The site on this Enterobacterales regulatory protein posed a mixed chemical problem. Nonpolar methionine, leucine and isoleucine side chains lay among arginines and acidic residues, spread over helices, loops and a short strand, so a nanobody had to cover greasy surface while satisfying nearby charges and backbone groups. All structures and binding effects described here came from structure prediction, and none was measured in the laboratory.

Target sequence: MSNFSSILRDVGFINVAAATKRTVRQIYKWEKNNTLPRSDFTGETRFALSIARASCGKYSEDEVLQSAMLGRTIQKEL

Starting nanobody: QVQLQESGGGLVQPGGSLRLSCAASGFTFSSYNMSWVRQAPEKGLEWVSTILARRGSPYYKDSVKGRFTVSRDNAKNTLYLQMNSLKPEDAAQYYCARESPSPDDSGKLNLDLRGQGTQVTVSS

A model of the two together, with the target as the first chain:
């Protein structure tokens, strides 16, 4: 499975930025973190859906979210 | 009081199955993404699985995908982990954990509550 950063590069940062209505700088930060903001996991935003649509059928929303979930690191131990 | 209580651990043979439960109390369980994490002796905390609150979508560490199934029952305030085809490397203390909903642009998994854990031991 492609990791989230590679999906962003495959779709293209300019295309992702347009689809998500974020700046290219913001997309670069997502690529560096290899994940999406927490708001996409809470459902407050749906950037994964926007990226999936911009991929023209190459990735589903669930595939984008799965890749982003795998890229998350635990912030701190409880 | 806000609390998570894990149960269902035990000793099983390789290839065996266990079902872990996690009872939540004192907070609106249905509103939170929930995770299972585990810790083997002298190792760091390892993410195992997450189930999202709104979508109900389950996600798994690659090494457990196809063998473990996370689920939730919001009416019973309970999180479950069905573990099949258990291997010696799955032996660990398993923790149920709640994800903080606080905004975070980095997307890190911020676990602000966990239970005491339940021990899973896999032996021949």
């Amino acid at each position: 499975m492609s990791n989230f950063s590679s999906i962003l590069r495959d779709v293209g940062f300019i295309n992702v930025a347009a689809a998500t209505k974020r700046t290219v700088r913001q997309i670069y930060k997502w690529e560096k973190n290899n994940t999406l903001p927490r708001s996409d996991f809470t459902g407050e935003t749906r950037f994964a859906l926007s990226i999936a649509r911009a991929s023209c059928g190459k990735y589903s929303e669930d595939e984008v979210l799965q890749s982003a979930m795998l890229g998350r690191t635990i912030q701190k131990e409880l | 009081q806000v609390q998570l209580q894990e149960s269902g651990g035990g000793l099983v043979q390789p290839g065996g199955s266990l079902r872990l439960s996690c009872a939540a109390s004192g907070f609106t369980f249905s509103s939170y993404n929930m995770s299972w994490v585990r810790q083997a002796p002298e190792k760091g905390l390892e993410w195992v699985s997450t189930i999202l609150a709104r979508r109900g979508s389950p996600y798994y560490k690659d090494s457990v995908k196809g063998r473990f199934t996370v689920s939730r029952d919001n009416a019973k305030n309970t999180l479950y982990l069905q573990m099949n085809s258990l291997k010696p490397e799955d032996a660990a203390q398993y923790y149920c954990a709640r994800e903080s909903p606080s905004p975070d642009d980095s997307g890190k998994l911020n676990l602000d509550l966990r239970g005491q854990g339940t021990q899973v031991t896999v032996s021949s």

Residues were numbered sequentially along each chain, not by an antibody scheme. In the starting model, the binder's CDR3 met target Arg38, Arg72 and the strand around Ile74, while CDR2 and framework Trp47 covered the target helix from Glu61 to Leu70. Every mutation was made in the binder, on the best sequence so far, termed the reference.

Design 1 combined Ser102Glu, Ser106Phe and Leu109Val in CDR3. Ser102 had made a backbone hydrogen bond to target Arg38, Ser106 had grazed target Asn33, Thr35 and Leu36, and Leu109 had rested against target Arg72 and Ile74. With these mutations, the binder was expected to bind far less tightly. No reliable pose emerged, so the cause remained unresolved.

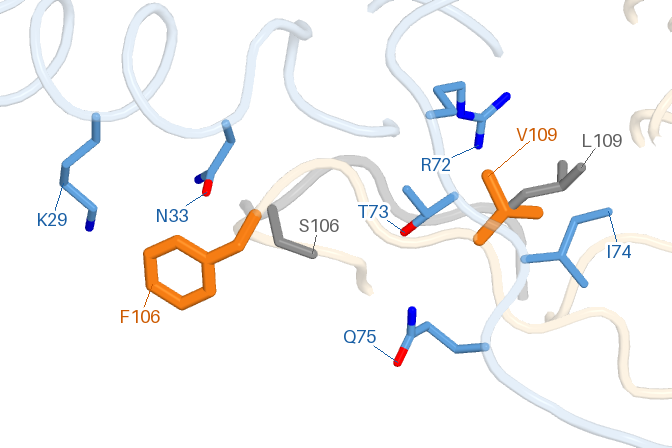
Leu109Val and Ser106Phe near target Asn33, Arg72 and Ile74, with old side chains gray, new ones orange and target residues blue. Each close-up shows one of several predicted models, with close polar atoms joined by dashes; the text counts only contacts that most of the models share.

Design 2 carried Asn33Ile in CDR1 with Arg55Tyr and Ser57Met in CDR2. Binder Asn33 had hydrogen-bonded to the backbone of target Phe41, Arg55 had formed a salt bridge with target Glu61, and Ser57 had brushed target Asp62. The predicted verdict on binding was strongly unfavorable. The binder could not be placed with confidence, perhaps because isoleucine and tyrosine could not replace the hydrogen bond and charge pair.

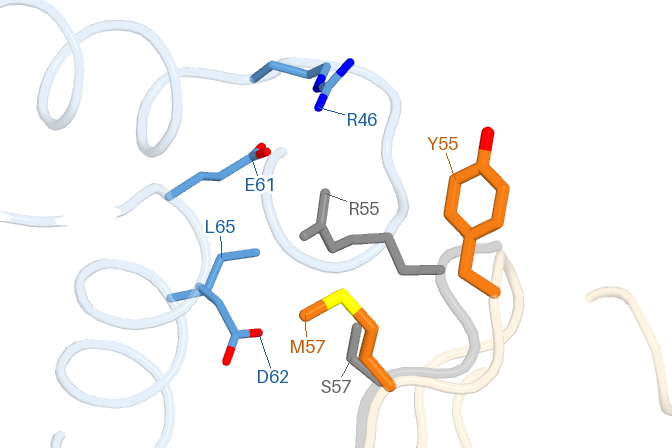
Arg55Tyr and Ser57Met, laid onto the reference pose, near target Arg46, Glu61, Asp62 and Leu65.

Design 3 introduced Glu99Arg and Gly107Leu in CDR3. Glu99 had formed salt bridges with target Arg38 and Arg72, and the Gly107 backbone had hydrogen-bonded to the latter. Following these mutations, the modelled complex showed severely impaired binding. Its geometry was uncertain, but a positive charge facing the target arginines was a plausible source of repulsion.

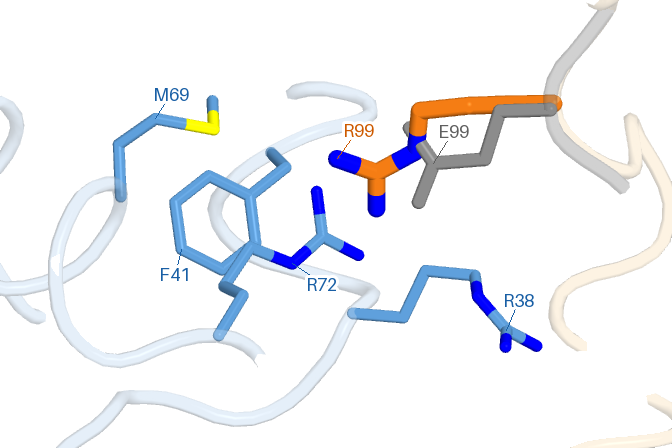
Glu99Arg, laid onto the reference pose, near target Arg38, Phe41, Met69 and Arg72.

Design 4 joined Tyr59Asp in CDR2 to Ser100Pro and Leu111His in CDR3. Tyr59 had lain across target Leu65, Gln66 and Met69, whereas Ser100 and Leu111 had only skimmed target Arg38 and Ile74, respectively. The predicted complex seemed much more loosely bound and had no dependable pose. Exchanging an aromatic ring for a small carboxylate may have uncovered the largely nonpolar helix face, although proline could also have distorted CDR3.

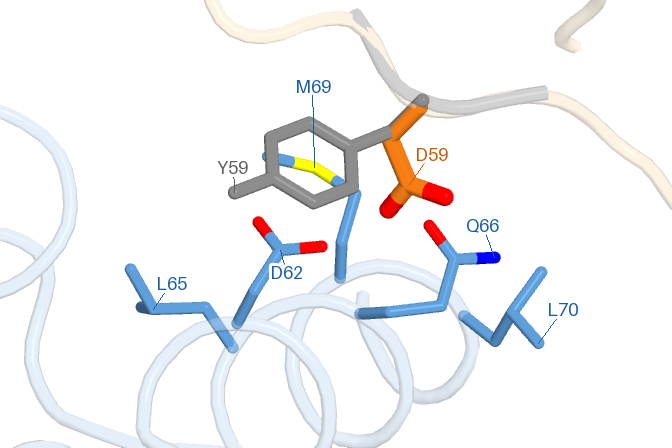
Tyr59Asp, laid onto the reference pose, near target Leu65, Gln66 and Met69.

Design 5 comprised Arg55Asp, Glu99Arg and Lys108Asn. Arg55 had paired with target Glu61 and Glu99 with target Arg38 and Arg72, while Lys108 had bonded to those arginines through its backbone and leaned on target Gln75. The binder was expected to bind much more weakly. New contacts could not be assigned, but both charge reversals would presumably have turned salt bridges into repulsions.

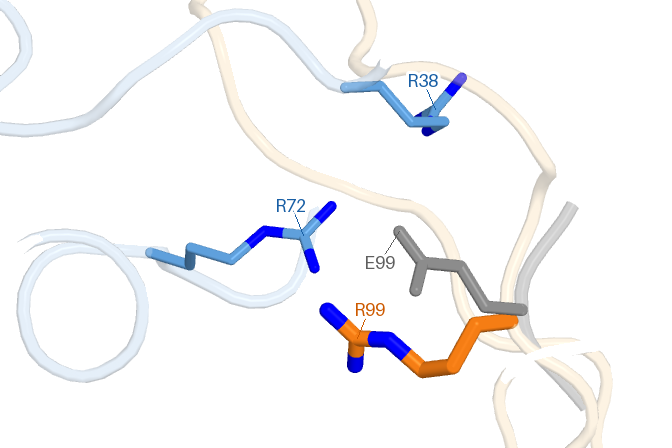
Glu99Arg, laid onto the reference pose, beside target Arg38 and Arg72.

Design 6 paired Tyr59Ser with Leu109Asp. Tyr59 had covered the target helix around Met69, and Leu109 had contacted target Arg72 and Ile74 while pairing its backbone with target Thr73 and Gln75. The computed verdict was strongly unfavorable, with no trustworthy placement. Loss of nonpolar bulk at both patches was a likely explanation.

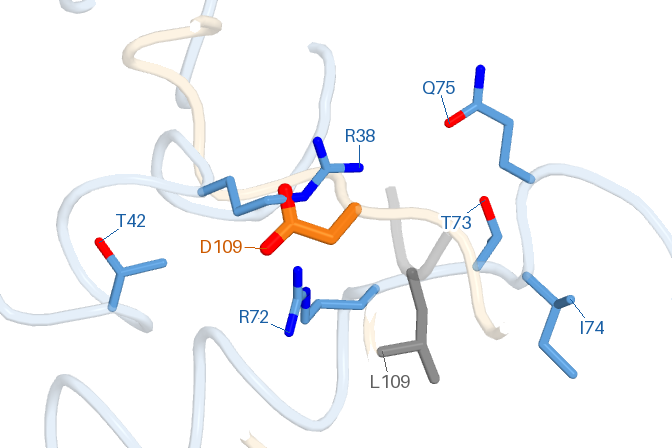
Leu109Asp, laid onto the reference pose, near target Arg72, Thr73, Ile74 and Gln75.

Design 7 contained Pro58Glu, Gly107Pro and Asn110Glu. Pro58 had grazed target Gln66, the Gly107 backbone had bonded to target Arg72, and Asn110 had rested on target Gln75. Following these mutations, predicted binding was greatly impaired and the pose was uncertain. Proline allows far fewer backbone conformations than glycine and may have reshaped CDR3, though the added acids could also have contributed.

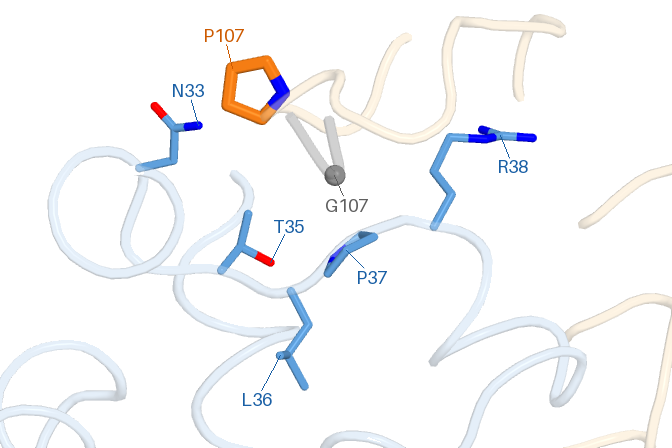
Gly107Pro near target Thr35, Leu36, Pro37 and Arg38.

Design 8 combined Ser102Gln, Leu109Val and Leu111Tyr. The Ser102 backbone had bonded to target Arg38, Leu109 had lain against target Arg72 and Ile74, and Leu111 had just reached that isoleucine. The modelled complex seemed more loosely bound, and the starting nanobody remained the reference. Tyr111 gained contacts with target Ile74, Gln75 and Leu78, but Val109 lost Ile74 despite keeping its backbone pairing. Gln102 scarcely touched target Arg38, and binder Asp104 lost its hold on that arginine. These losses apparently outweighed the added packing.

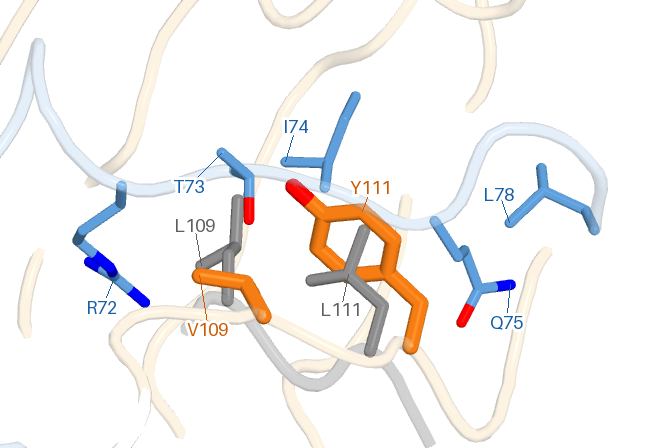
Leu109Val and Leu111Tyr near target Arg72, Ile74, Gln75 and Leu78.

Design 9 introduced Arg54Asn in CDR2 and Asn110Leu in CDR3. Arg54 had rested against target Gly43, and Asn110 against target Gln75. With this pair, the binder was expected to bind more tightly, and it became the reference. Asn54 only brushed target Phe41 to Gly43, Leu110 retained the Gln75 contact, and binder Glu99 lost its salt bridge to target Arg38. The contacts did not explain the gain.

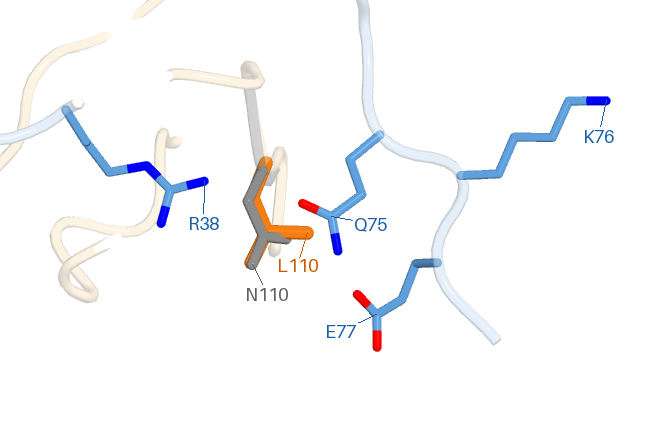
Asn110Leu near target Arg38, Gln75, Lys76 and Glu77.

Design 10 carried Tyr59Trp, Ser102Asp and Asp105Phe. Tyr59 had covered the target helix and hydrogen-bonded to its Asp62, the Ser102 backbone had engaged target Arg38, and Asp105 had skimmed target Asn33 and Pro37. The predicted verdict was strongly unfavorable. Without a reliable pose, crowding of the helix by the larger indole was only one possible cause.

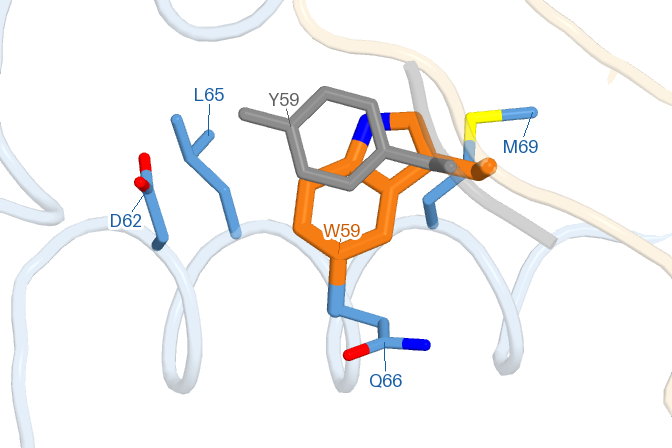
Tyr59Trp near target Asp62, Leu65, Gln66 and Met69.

Design 11 comprised Arg55Glu, Ser100Tyr and Gly107Asp. Arg55 had sat near the like charge of target Arg46, Ser100 had grazed target Arg38, and the Gly107 backbone had bonded to target Arg72. The computed complex showed severely impaired binding and no settled arrangement. Any relief of repulsion near Arg46 was apparently insufficient, perhaps because CDR3 could not accommodate the larger side chains.

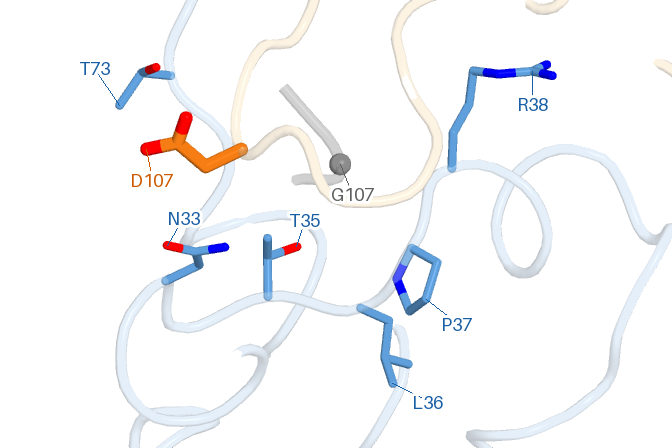
Gly107Asp near target Thr35, Pro37, Arg38 and Thr73.

Design 12 contained Ser106Thr, Leu110Thr and Asp112Val in CDR3. Ser106 had lightly touched target Asn33, Thr35 and Leu36, Leu110 had contacted target Gln75, and Asp112 had lacked a steady partner. The predicted complex seemed more tightly bound, and all three mutations entered the reference. Thr110 and Val112 both lay against target Glu77, while Thr106 stayed peripheral. Target Arg38 regained binder Glu99 but lost contacts with binder Ser102 and Asp104. Removing a negative charge near Glu77 may have let CDR3 settle along the strand.

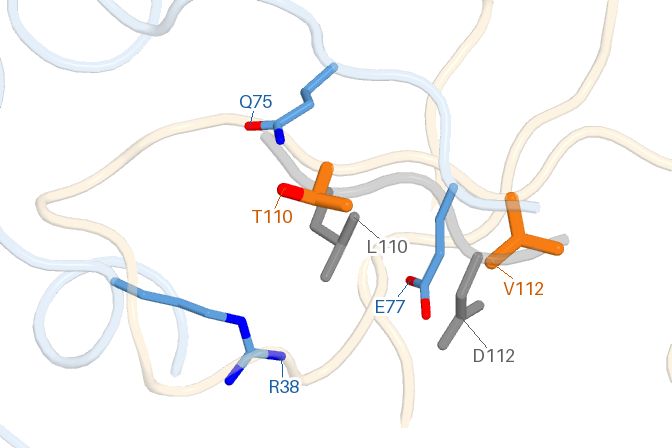
Leu110Thr and Asp112Val near target Arg38, Gln75 and Glu77.

Design 13 combined Pro101Glu, Ser102Tyr and Thr106Ser. Pro101 and Ser102 had both brushed target Arg38, and Thr106 had skimmed target Asn33 and Thr35. The binder was expected to bind far less tightly and could not be confidently positioned. Such light contacts offered little explanation, although removing proline might have loosened the loop.

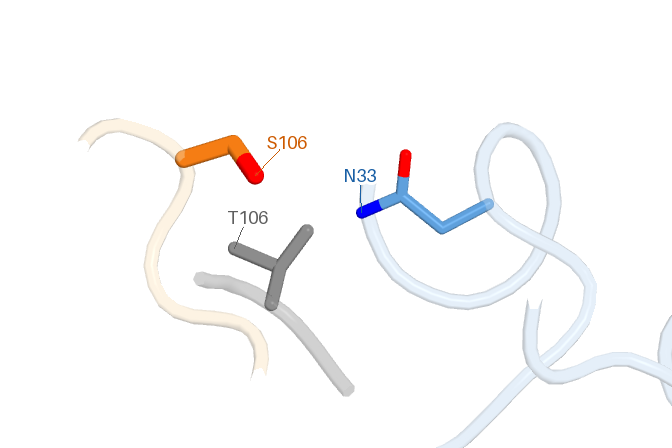
Thr106Ser, laid onto the reference pose, near target Asn33.

Design 14 introduced Asn54Asp, Tyr59Phe and Leu109Phe. Asn54 had contacted target Thr42, Tyr59 target Leu65, Gln66 and Met69, and Leu109 target Arg72 and Ile74. The computed verdict was strongly unfavorable. Asp54 shifted to target Gly43 and both phenylalanines preserved the earlier packing, with Phe109 adding target Thr73, but binder Gly107 lost its bond to target Arg72. The ring at 109 may have displaced the neighboring backbone, though the contacts changed little for so large a decline.

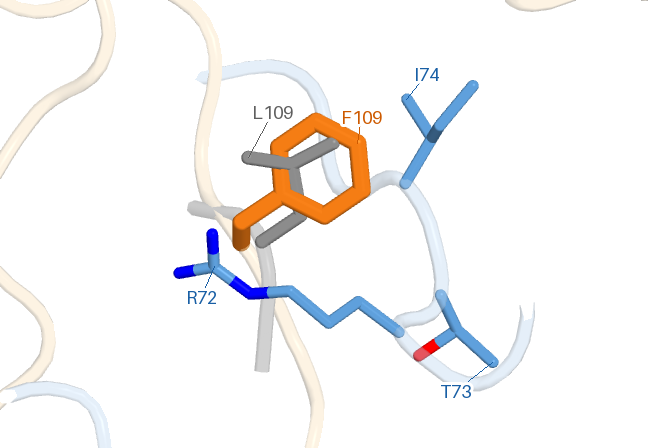
Leu109Phe near target Arg72, Thr73 and Ile74.

Design 15 joined Ser31Thr in CDR1 to Ser102Tyr and Thr110Leu. Ser31 had made no steady contact, Ser102 had grazed target Arg38, and Thr110 had rested on target Glu77. Following these mutations, the modelled complex showed improved binding, and this design became the reference. Leu110 spanned target Arg38, Gln75 and Glu77, Tyr102 made a backbone hydrogen bond to that arginine, and Thr31 still lacked a partner. Binder Glu99 again lost target Arg38, while binder Tyr59 regained its bond to target Asp62. Leucine's broader packing plausibly helped, and the acceptance of Tyr102 suggested that it had not alone undone design 13.

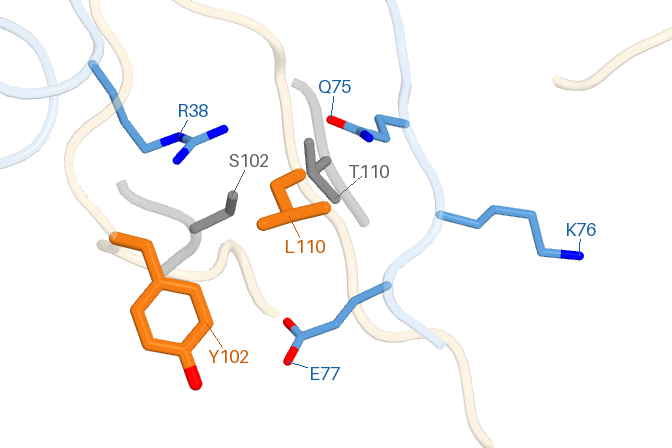
Thr110Leu and Ser102Tyr near target Arg38, Gln75, Lys76 and Glu77.

Design 16 carried Ser57Gly, Pro101Glu and Thr106Ser. Ser57 had lightly touched target Asp62, Pro101 target Arg38 and Thr42, and Thr106 target Asn33, Thr35 and Leu36. The predicted complex seemed much more loosely bound. The new residues remained marginal, and despite gains elsewhere, binder Arg55 lost contacts with target Glu61 and Asp62, as did binder Tyr60 with target Gln66. Pro101Glu and Thr106Ser were shared with design 13. Because earlier references had tolerated Ser106, loss of the rigid proline was the likelier cause, although it was never isolated.

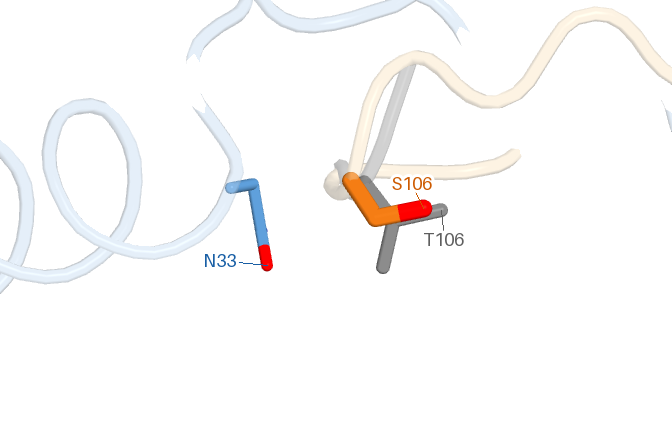
Thr106Ser near target Asn33.

Design 15 was the best overall, with a confidently modelled interface and far better predicted binding than the start. It retained Ser31Thr, Arg54Asn, Ser102Tyr, Ser106Thr, Asn110Leu and Asp112Val.

Its sequence: QVQLQESGGGLVQPGGSLRLSCAASGFTFSTYNMSWVRQAPEKGLEWVSTILANRGSPYYKDSVKGRFTVSRDNAKNTLYLQMNSLKPEDAAQYYCARESPYPDDTGKLLLVLRGQGTQVTVSS

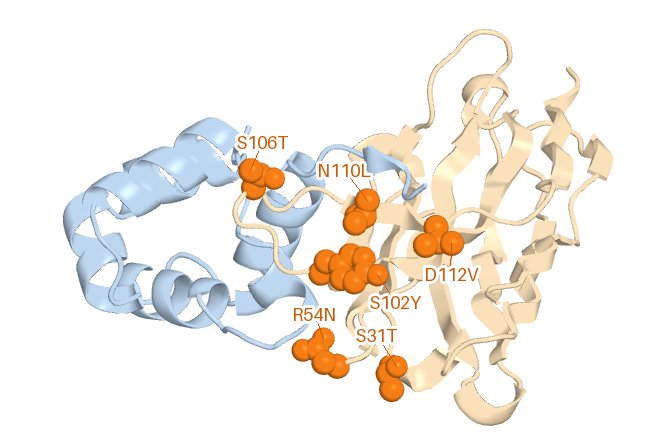
The whole final complex, with the target pale blue, the binder pale orange and side chains that differ from the start as orange spheres.

The predictions favored a CDR3 that paired its backbone with target Thr73, Gln75 and Glu77 and presented aliphatic side chains at binder positions 109 to 112. Target Arg38 and Arg72 were best met by the binder's acidic Asp104 and Glu99 and by the backbone at 102, 107 and 108. On the target helix, the favored binder placed aromatic Trp47 and Tyr59 over Met69 and its neighbors, with cationic Arg55 beside target Glu61 and Asp62. Because mutations always came in groups, individual cautions remained inferences, but the predictions argued against reversing the binder's charges at 55 or 99, replacing its Pro101 or Gly107, or changing the size or polarity of its Tyr59 or Leu109.